Side-chain changes in a nanobody against a lasso peptide biosynthesis B2 protein

The site posed the problem of covering a largely nonpolar surface assembled from helices, strands and loops. Its aliphatic and aromatic side chains offered shape to match but little to hydrogen-bond with, so polar pairing depended on exposed backbone and a few residues such as arginine, tyrosine and glutamine. The target was the lasso peptide biosynthesis B2 protein from Nonomuraea, possibly a single domain of it, and the binder was a 116-residue nanobody.

Target sequence: MTSHMALPPLEHRLTLAHRLSAVIAHLLAAALIRLPFRLLSRVLGMVGRWCRHAATPTQARIAAEAARWAGHWMPGRAACLENAVAAMLTAAVRGRRVHVCIGARTQPYAAHAWIETTSGASGEPYHPDRPYHLLLRI

Starting nanobody: EVQLVESGGGLVQAGGSLGLSCSASGLTYGPYFMGWYRQAPGKQREFVARINGDGSTNYADTVKGRFTISRDNAKNTVYLQMNSLKPEDTAVYYCSSLGSDIRLYWGQGTLVTVSS

The predicted pose of the binder on its target:
């Protein structure tokens, strides 16, 4: 039995509501990531404080999938940071707190942005071959 | 165009100290962080230390308590103070930065040699 990779997650129970909120979240994220880091960090921290509940691992994965789906349709390139912030906003509109993470690895040299639950469960579908070392968590 | 320029490398005896500096230019909104990696012969480049945009710092376990990263008031220059140096600290030290494009930028490297 083989599992599906989440790229692209065509029908994995993404409701119309999740799809619409993810598109709006991407538009907001595109604006937010133009801010200096200090201000971006404060805004995302405030968003997190307004959430009444921590997201479950399943909720984080759904938010991340919706953001990646919406980012696929955005013109130009959708940066992984835009996707991560959009995922956070998608969860936040439902009152569910996630954290934006930025990490790096050395083989090959790369950086990535993603979301995690408060307990550290990743919103990424798979991770095992080339783990990123956490650098920042918002 | 992002440019990172390191200086301060050289030869030092074990137990000694050495300071490195790195100047960055071309970062549109300033870095999310700046930091240092190192690469010993035959090994992969490994994380050493970073200073984040909010001023907080992180260190690799192998250098905690011996190395200190700091940033001057100009915000685009970082320093790595290396104390109690050991021969295993011998490596090419690379300045690195990360901005909102989530790309790692690298300097050309500066060699640090710690003799026993």
């Amino acid at each position: 039995m083989t599992s599906h990779m989440a790229l692209p997650p065509l029908e994995h129970r993404l409701t119309l509501a999740h799809r619409l909120s993810a598109v709006i979240a991407h538009l907001l994220a595109a604006a937010l990531i133009r801010l200096p880091f200090r201000l971006l960090s404060r805004v995302l921290g405030m968003v997190g404080r307004w959430c009444r509940h921590a997201a479950t691992p399943t909720q984080a994965r759904i938010a991340a999938e919706a953001a990646r789906w919406a980012g696929h349709w955005m013109p130009g390139r959708a940066a992984c940071l835009e996707n991560a912030v959009a995922a956070m906003l998608t969860a936040a509109v439902r009152g569910r707190r996630v954290h934006v993470c930025i990490g790096a690895r050395t083989q090959p040299y790369a950086a990535h942005a993603w979301i995690e639950t408060t307990s550290g469960a990743s919103g990424e579908p798979y991770h095992p071959d080339r783990p990123y070392h956490l650098l920042l968590r918002i | 165009e992002v440019q990172l320029v390191e200086s301060g490398g050289g030869l030092v005896q074990a137990g000694g100290s050495l300071g490195l500096s790195c100047s960055a230019s071309g970062l549109t909104y300033g870095p999310y962080f700046m930091g240092w990696y190192r690469q010993a012969p035959g090994k992969q480049r490994e994380f050493v230390a970073r200073i984040n945009g909010d001023g907080s710092t992180n260190y690799a376990d192998t250098v905690k308590g011996r190395f200190t990263i700091s940033r001057d008031n100009a915000k685009n220059t970082v320093y790595l103070q290396m104390n109690s140096l050991k021969p295993e600290d011998t490596a090419v030290y690379y300045c690195s930065s990360l901005g909102s494009d989530i790309r790692l930028y690298w300097g050309q490297g500066t060699l640090v040699t710690v003799s026993s």

All structures and binding effects were computed, and none was measured. Residues were numbered sequentially along each chain, without an antibody numbering scheme.

At the start, the binder's CDR1 placed Y32 against target F37, L81 and I102, while binder F33, R50 and N52 covered the target's L135/L136 patch. In CDR3, the binder's own I102 sat among target C80, L81, I102, A111 and H112, with binder L104 on target A110 and A111. Framework residues R45 and W106 met target Y109. This design was the first reference, and each step changed the binder in the best design to date.

Step 1 was Y29→N/I102→L, and predicted affinity fell sharply. Binder Y29 in CDR1 had only grazed target R34 and P36, whereas binder I102 had been well surrounded. Leucine keeps isoleucine's size but moves its branch, which might have spoiled the fit. The variant could not be placed on the target with confidence, however, and neither change could be singled out.

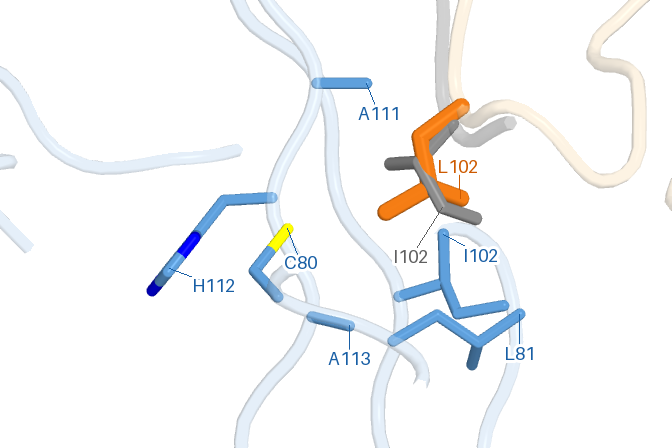
I102→L beside target C80, L81, I102, A111, H112 and A113, with the old side chain gray, the new one orange and target residues blue. Throughout, dashed lines are the polar contacts of just the one model drawn; a bond that most other predictions lack is treated as absent in the text.

Step 2 made one change to CDR1, G30→E, and the predicted outcome was improved binding. Neither residue held a steady contact with the target. Elsewhere, binder D54 came to rest on target F37, and binder L104 left target A110. Replacing a flexible glycine may have settled the loop, though the contacts gave no direct explanation. This variant became the reference.

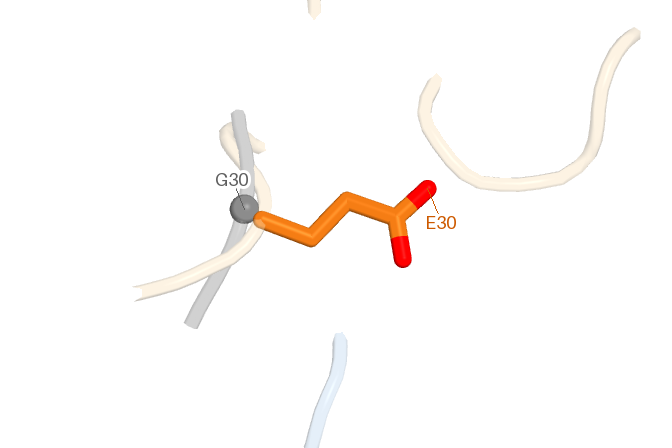
G30→E, with no target residue near enough to be drawn.

In step 3, the binder with L98→I was expected to bind more tightly than the reference. This CDR3 side chain moved from target I102 to A111. Binder F33 now reached target I102, and binder L104 gained target Y109 and A110. In exchange, binder Y32 lost target L136, and binder R50 lost its hydrogen bond to the backbone of target L135. The branch close to the backbone probably allowed better nonpolar packing along the target's strands. I98 was carried forward.

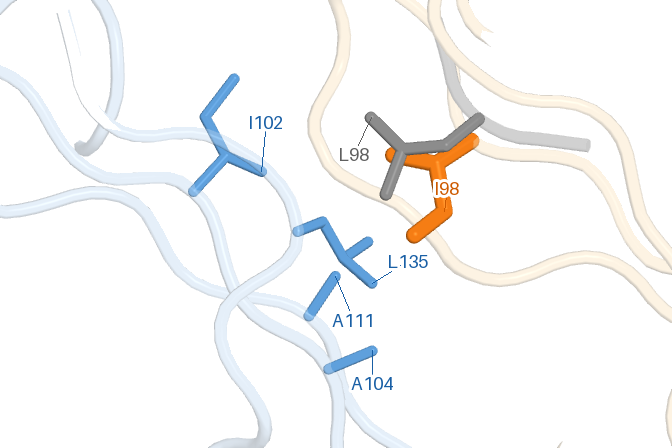
L98→I with target I102, A104, A111 and L135.

In the I102→M variant of step 4, the modelled hold on the target was weaker. Methionine still touched target C80, L81 and I102 but gave up A111 and H112. Since it was the only change, this suggested that greasiness alone was insufficient, and that a flexible, unbranched chain filled the pocket less well than isoleucine. The reference was retained.

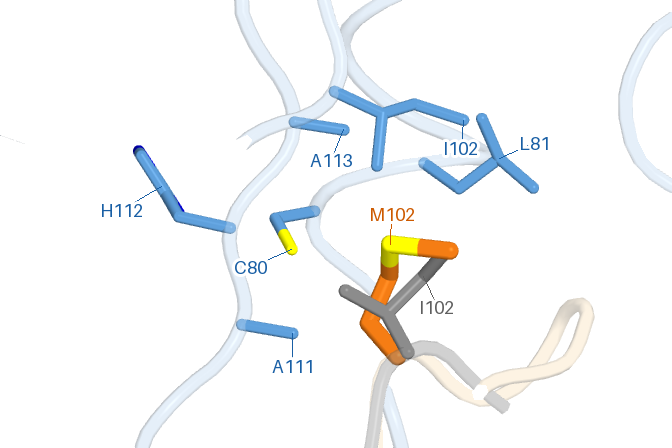
I102→M with target C80, L81, I102, A111, H112 and A113.

Step 5, I102→T/L104→I, seemed to hurt predicted binding badly. Threonine kept only the helical side of the pocket, target C80 and L81, and lost I102, A111 and H112. Binder I104 preserved the contacts with target Y109 and A110 and added A111. The lost packing pointed to the smaller, more polar threonine as the likelier cause, although the changes were not separated. Both were dropped.

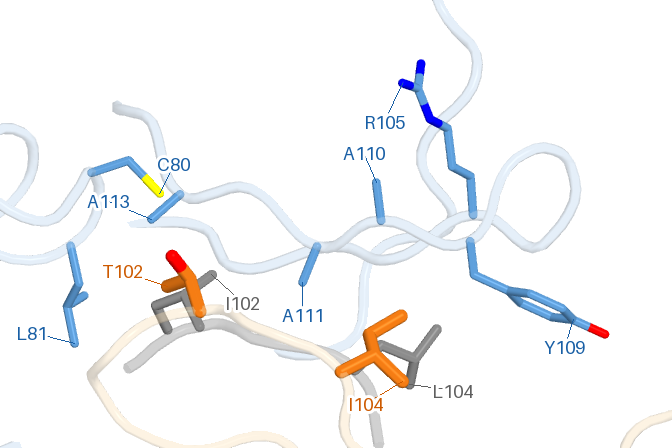
I102→T/L104→I with target residues including C80, L81, Y109, A110 and A111.

For step 6, N52→F/D54→F in CDR2, predicted affinity was down. Binder N52 had just brushed target F37, and its replacement lay on target L135 and L136. Binder F54 stayed on target F37, but the backbone hydrogen bond from that position to target R38 disappeared. Binder I98 also lost target A111, and binder L104 lost target Y109. The added rings may have shifted the binder enough to loosen CDR3. The reference stood.

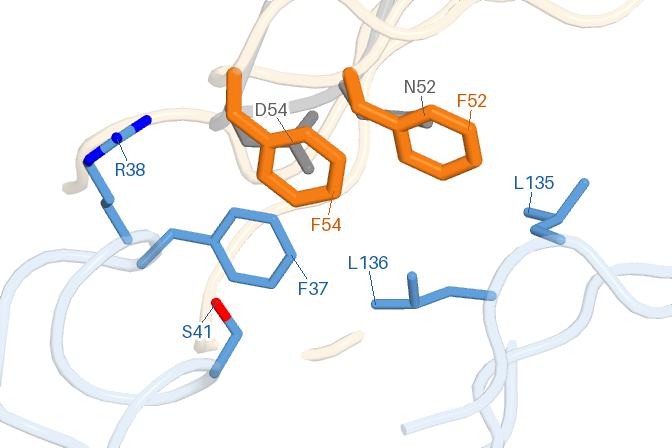
N52→F/D54→F with target F37, R38, S41, L135 and L136.

Step 7 introduced I102→D/L104→Y, and the computed result was a steep decline. No reliable binding arrangement emerged to replace the packing of binder I102 in its pocket and binder L104 on target Y109 and A110. Burying a carboxylate among nonpolar groups is costly, which offered one plausible reason, but the bulkier tyrosine could also have contributed. Neither was kept.

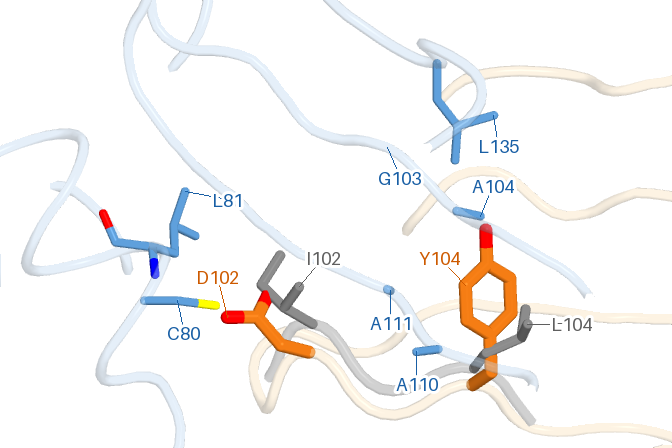
I102→D/L104→Y laid onto the earlier design's pose, with target residues including C80, L81, A110 and A111.

The step 8 binder, with E30→R, was predicted to bind about as well as the reference. Glutamate and arginine each made only glancing contact with target P36. The tolerance of a charge reversal argued that the gain in step 2 had not depended on negative charge. E30 stayed.

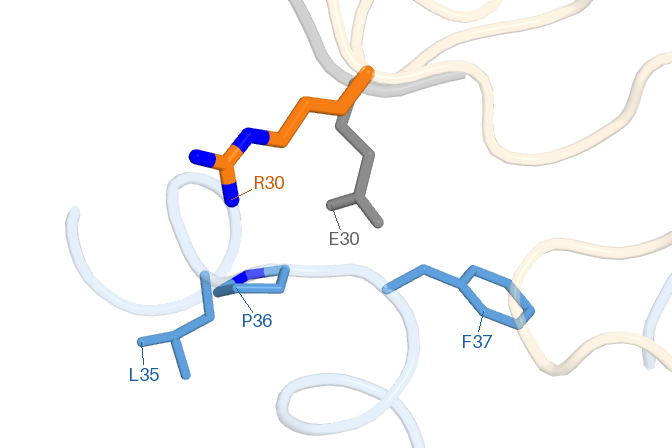
E30→R near target L35, P36 and F37.

With G53→A/D54→V in step 9, the binder's predicted hold was stronger. Binder G53 had hardly reached target F37 and R38, whereas alanine packed against F37. Valine gave up the backbone hydrogen bond to target R38 but lay against both F37 and R38. Compact nonpolar groups appeared to suit the aromatic ring and the arginine's aliphatic stem, and the hydrogen bond also lost in step 6 was evidently dispensable here. The pair shared the credit and entered the reference.

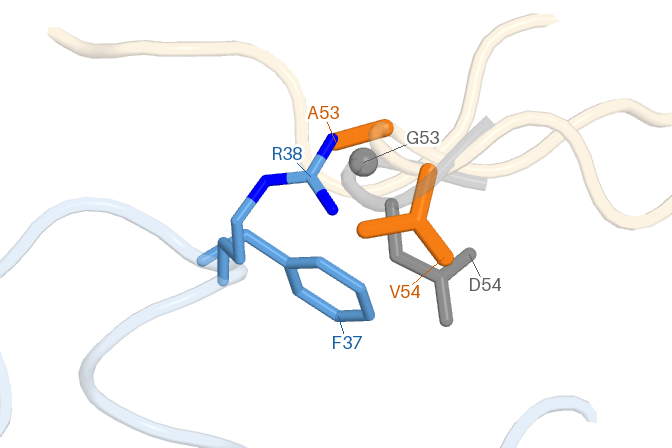
G53→A/D54→V with target F37 and R38.

Step 10, V54→Y/I102→W, looked highly damaging to predicted binding. Binder V54 had covered target F37 and R38, and binder I102 had by then added target A113 to its surroundings. With large aromatic groups at both sites, the model found no dependable placement. Crowding was a reasonable inference, though it could not be assigned to either site. The variant was set aside.

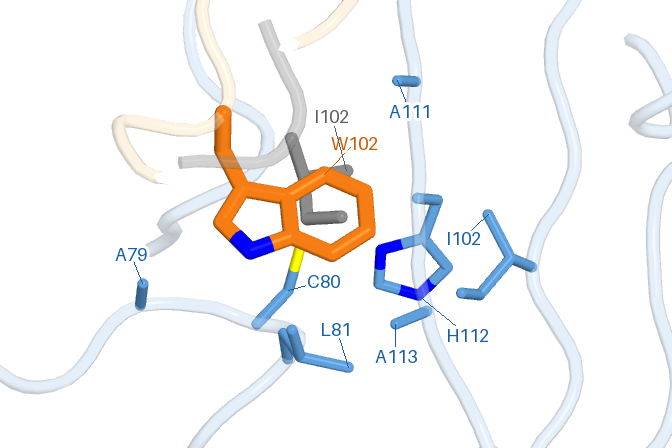
I102→W with target A79, C80, L81, I102, A111, H112 and A113.

Step 11 was S100→V/I102→T, for which predicted affinity was far lower. Binder S100 in CDR3 had lain at the edge of target I33 and L81, and the variant's position on the target was too uncertain to read new contacts. Threonine at binder position 102 had now accompanied a large loss with different partner changes, which strengthened the suspicion against it. The reference remained.

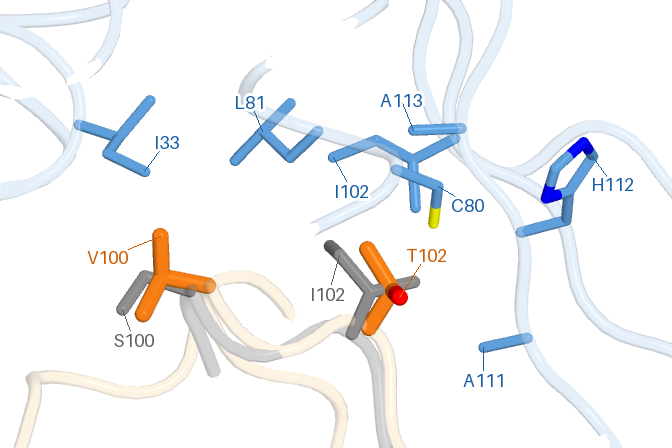
S100→V/I102→T with target residues including I33, C80, L81 and I102.

The change in step 12 was E30→L, and the computed outcome was essentially no difference. In the current reference, binder E30 formed a hydrogen bond to the backbone of target F37, while leucine made no lasting contact. That bond therefore seemed to contribute little. The tolerance of acidic, basic and nonpolar residues fitted the idea that leaving glycine had been what mattered. E30 was kept.

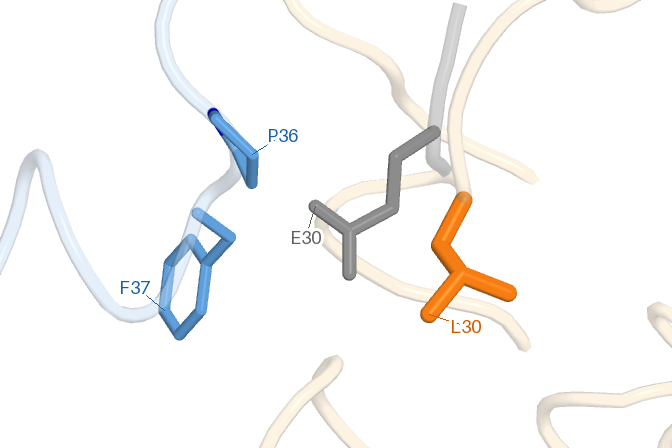
E30→L near target P36 and F37.

In step 13, the binder carrying Y29→L/G99→L was expected to bind more strongly than the reference. Neither position, in CDR1 and CDR3 respectively, touched the target steadily before or after. Binder E30 gained packing on target P36, and binder framework residue Y37 lost target T106. These shifts did not clearly explain the result, and an effect on loop shape remained conjecture. Both leucines were carried forward.

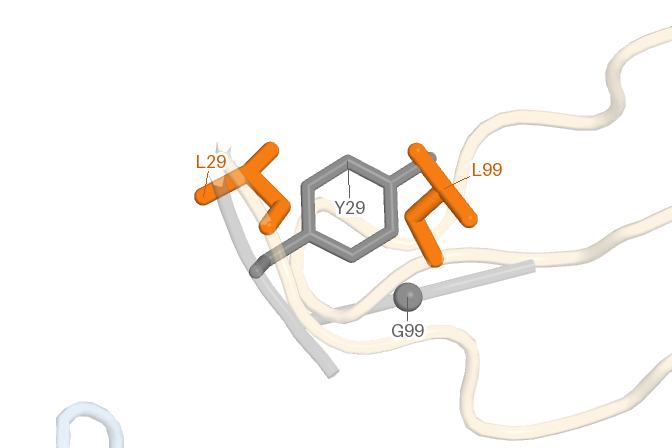
Y29→L/G99→L, with no target residue close enough to appear.

In the S100→R/I102→M variant of step 14, the modelled grip was weaker. Where binder S100 had skimmed target L81, arginine lay along target R34 and hydrogen-bonded to its backbone. Methionine retained target C80, L81, I102 and A113 but again lost A111 and H112. The resemblance to step 4 suggested that the arginine's new contacts did not make up for poorer pocket filling. Neither change was adopted.

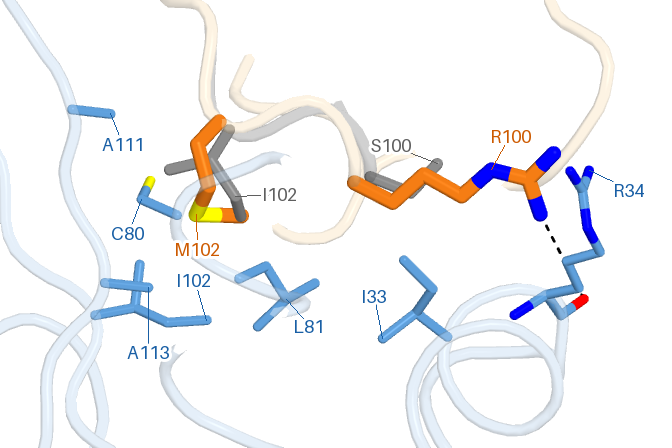
S100→R/I102→M with target residues including R34, C80, L81, I102 and A111.

Step 15, F33→L/R50→L, appeared to cost a great deal of predicted affinity. Binder F33 had bridged target I102 and L135, whereas leucine lay on L135 and L136. Binder position 50 still touched target L135. On the framework side, binder Y37 regained target T106, and binder R45 formed hydrogen bonds with target T106 and Y109. Loss of the aromatic bridge may have tilted the binder, but the contacts alone did not account for so large a drop, and the removal of R50 could have mattered too. The reference was unchanged.

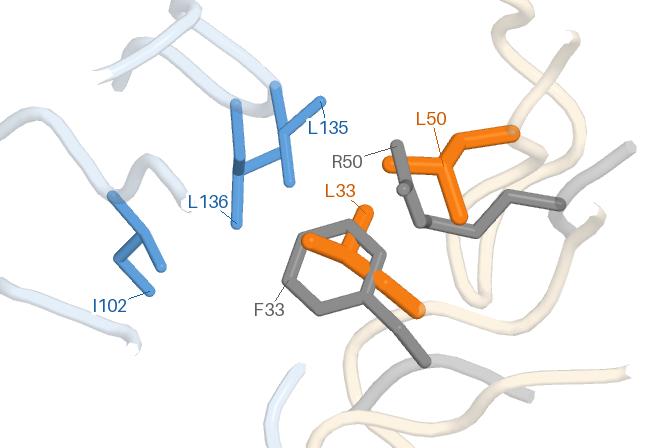
F33→L/R50→L with target I102, L135 and L136.

The best design overall was that of step 13, which carried Y29→L/G30→E/G53→A/D54→V/L98→I/G99→L. It was predicted to bind far better than the start, with a confidently modelled interface.

Final nanobody: EVQLVESGGGLVQAGGSLGLSCSASGLTLEPYFMGWYRQAPGKQREFVARINAVGSTNYADTVKGRFTISRDNAKNTVYLQMNSLKPEDTAVYYCSSILSDIRLYWGQGTLVTVSS

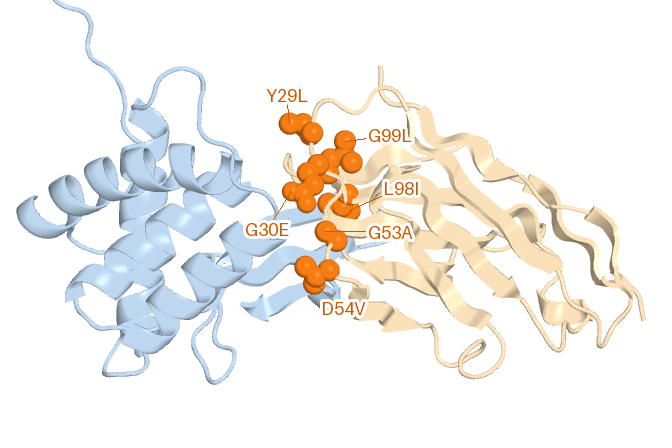
The whole final complex, with the target pale blue, the binder pale orange and side chains that differ from the start as orange spheres.

The predictions favored, above all, isoleucine at binder position 102, filling the pocket of target C80, L81, I102, A111, H112 and A113. Methionine fared worse there, and every variant containing leucine, threonine, aspartate or tryptophan fared far worse, although each of those carried a second change. Around that anchor, the preferred arrangement had binder I98 on target A111 and compact nonpolar residues at binder positions 53 and 54 against target F37 and R38. It retained the aromatic binder Y32 and F33 across target F37, L81, I102 and L135, with binder R50 also on L135. Binder R45, L104 and W106 gathered around target Y109, and binder Q44 hydrogen-bonded to target Q107.

Binder position 30 accepted varied side chains in place of glycine, and leucines at 29 and 99 were favored as a pair without steady target contact. The predictions argued against variants with large aromatics at binder positions 52 and 54, against replacing F33 and R50 together with leucine, and against accepting poorer central packing in return for hydrogen bonds at the rim.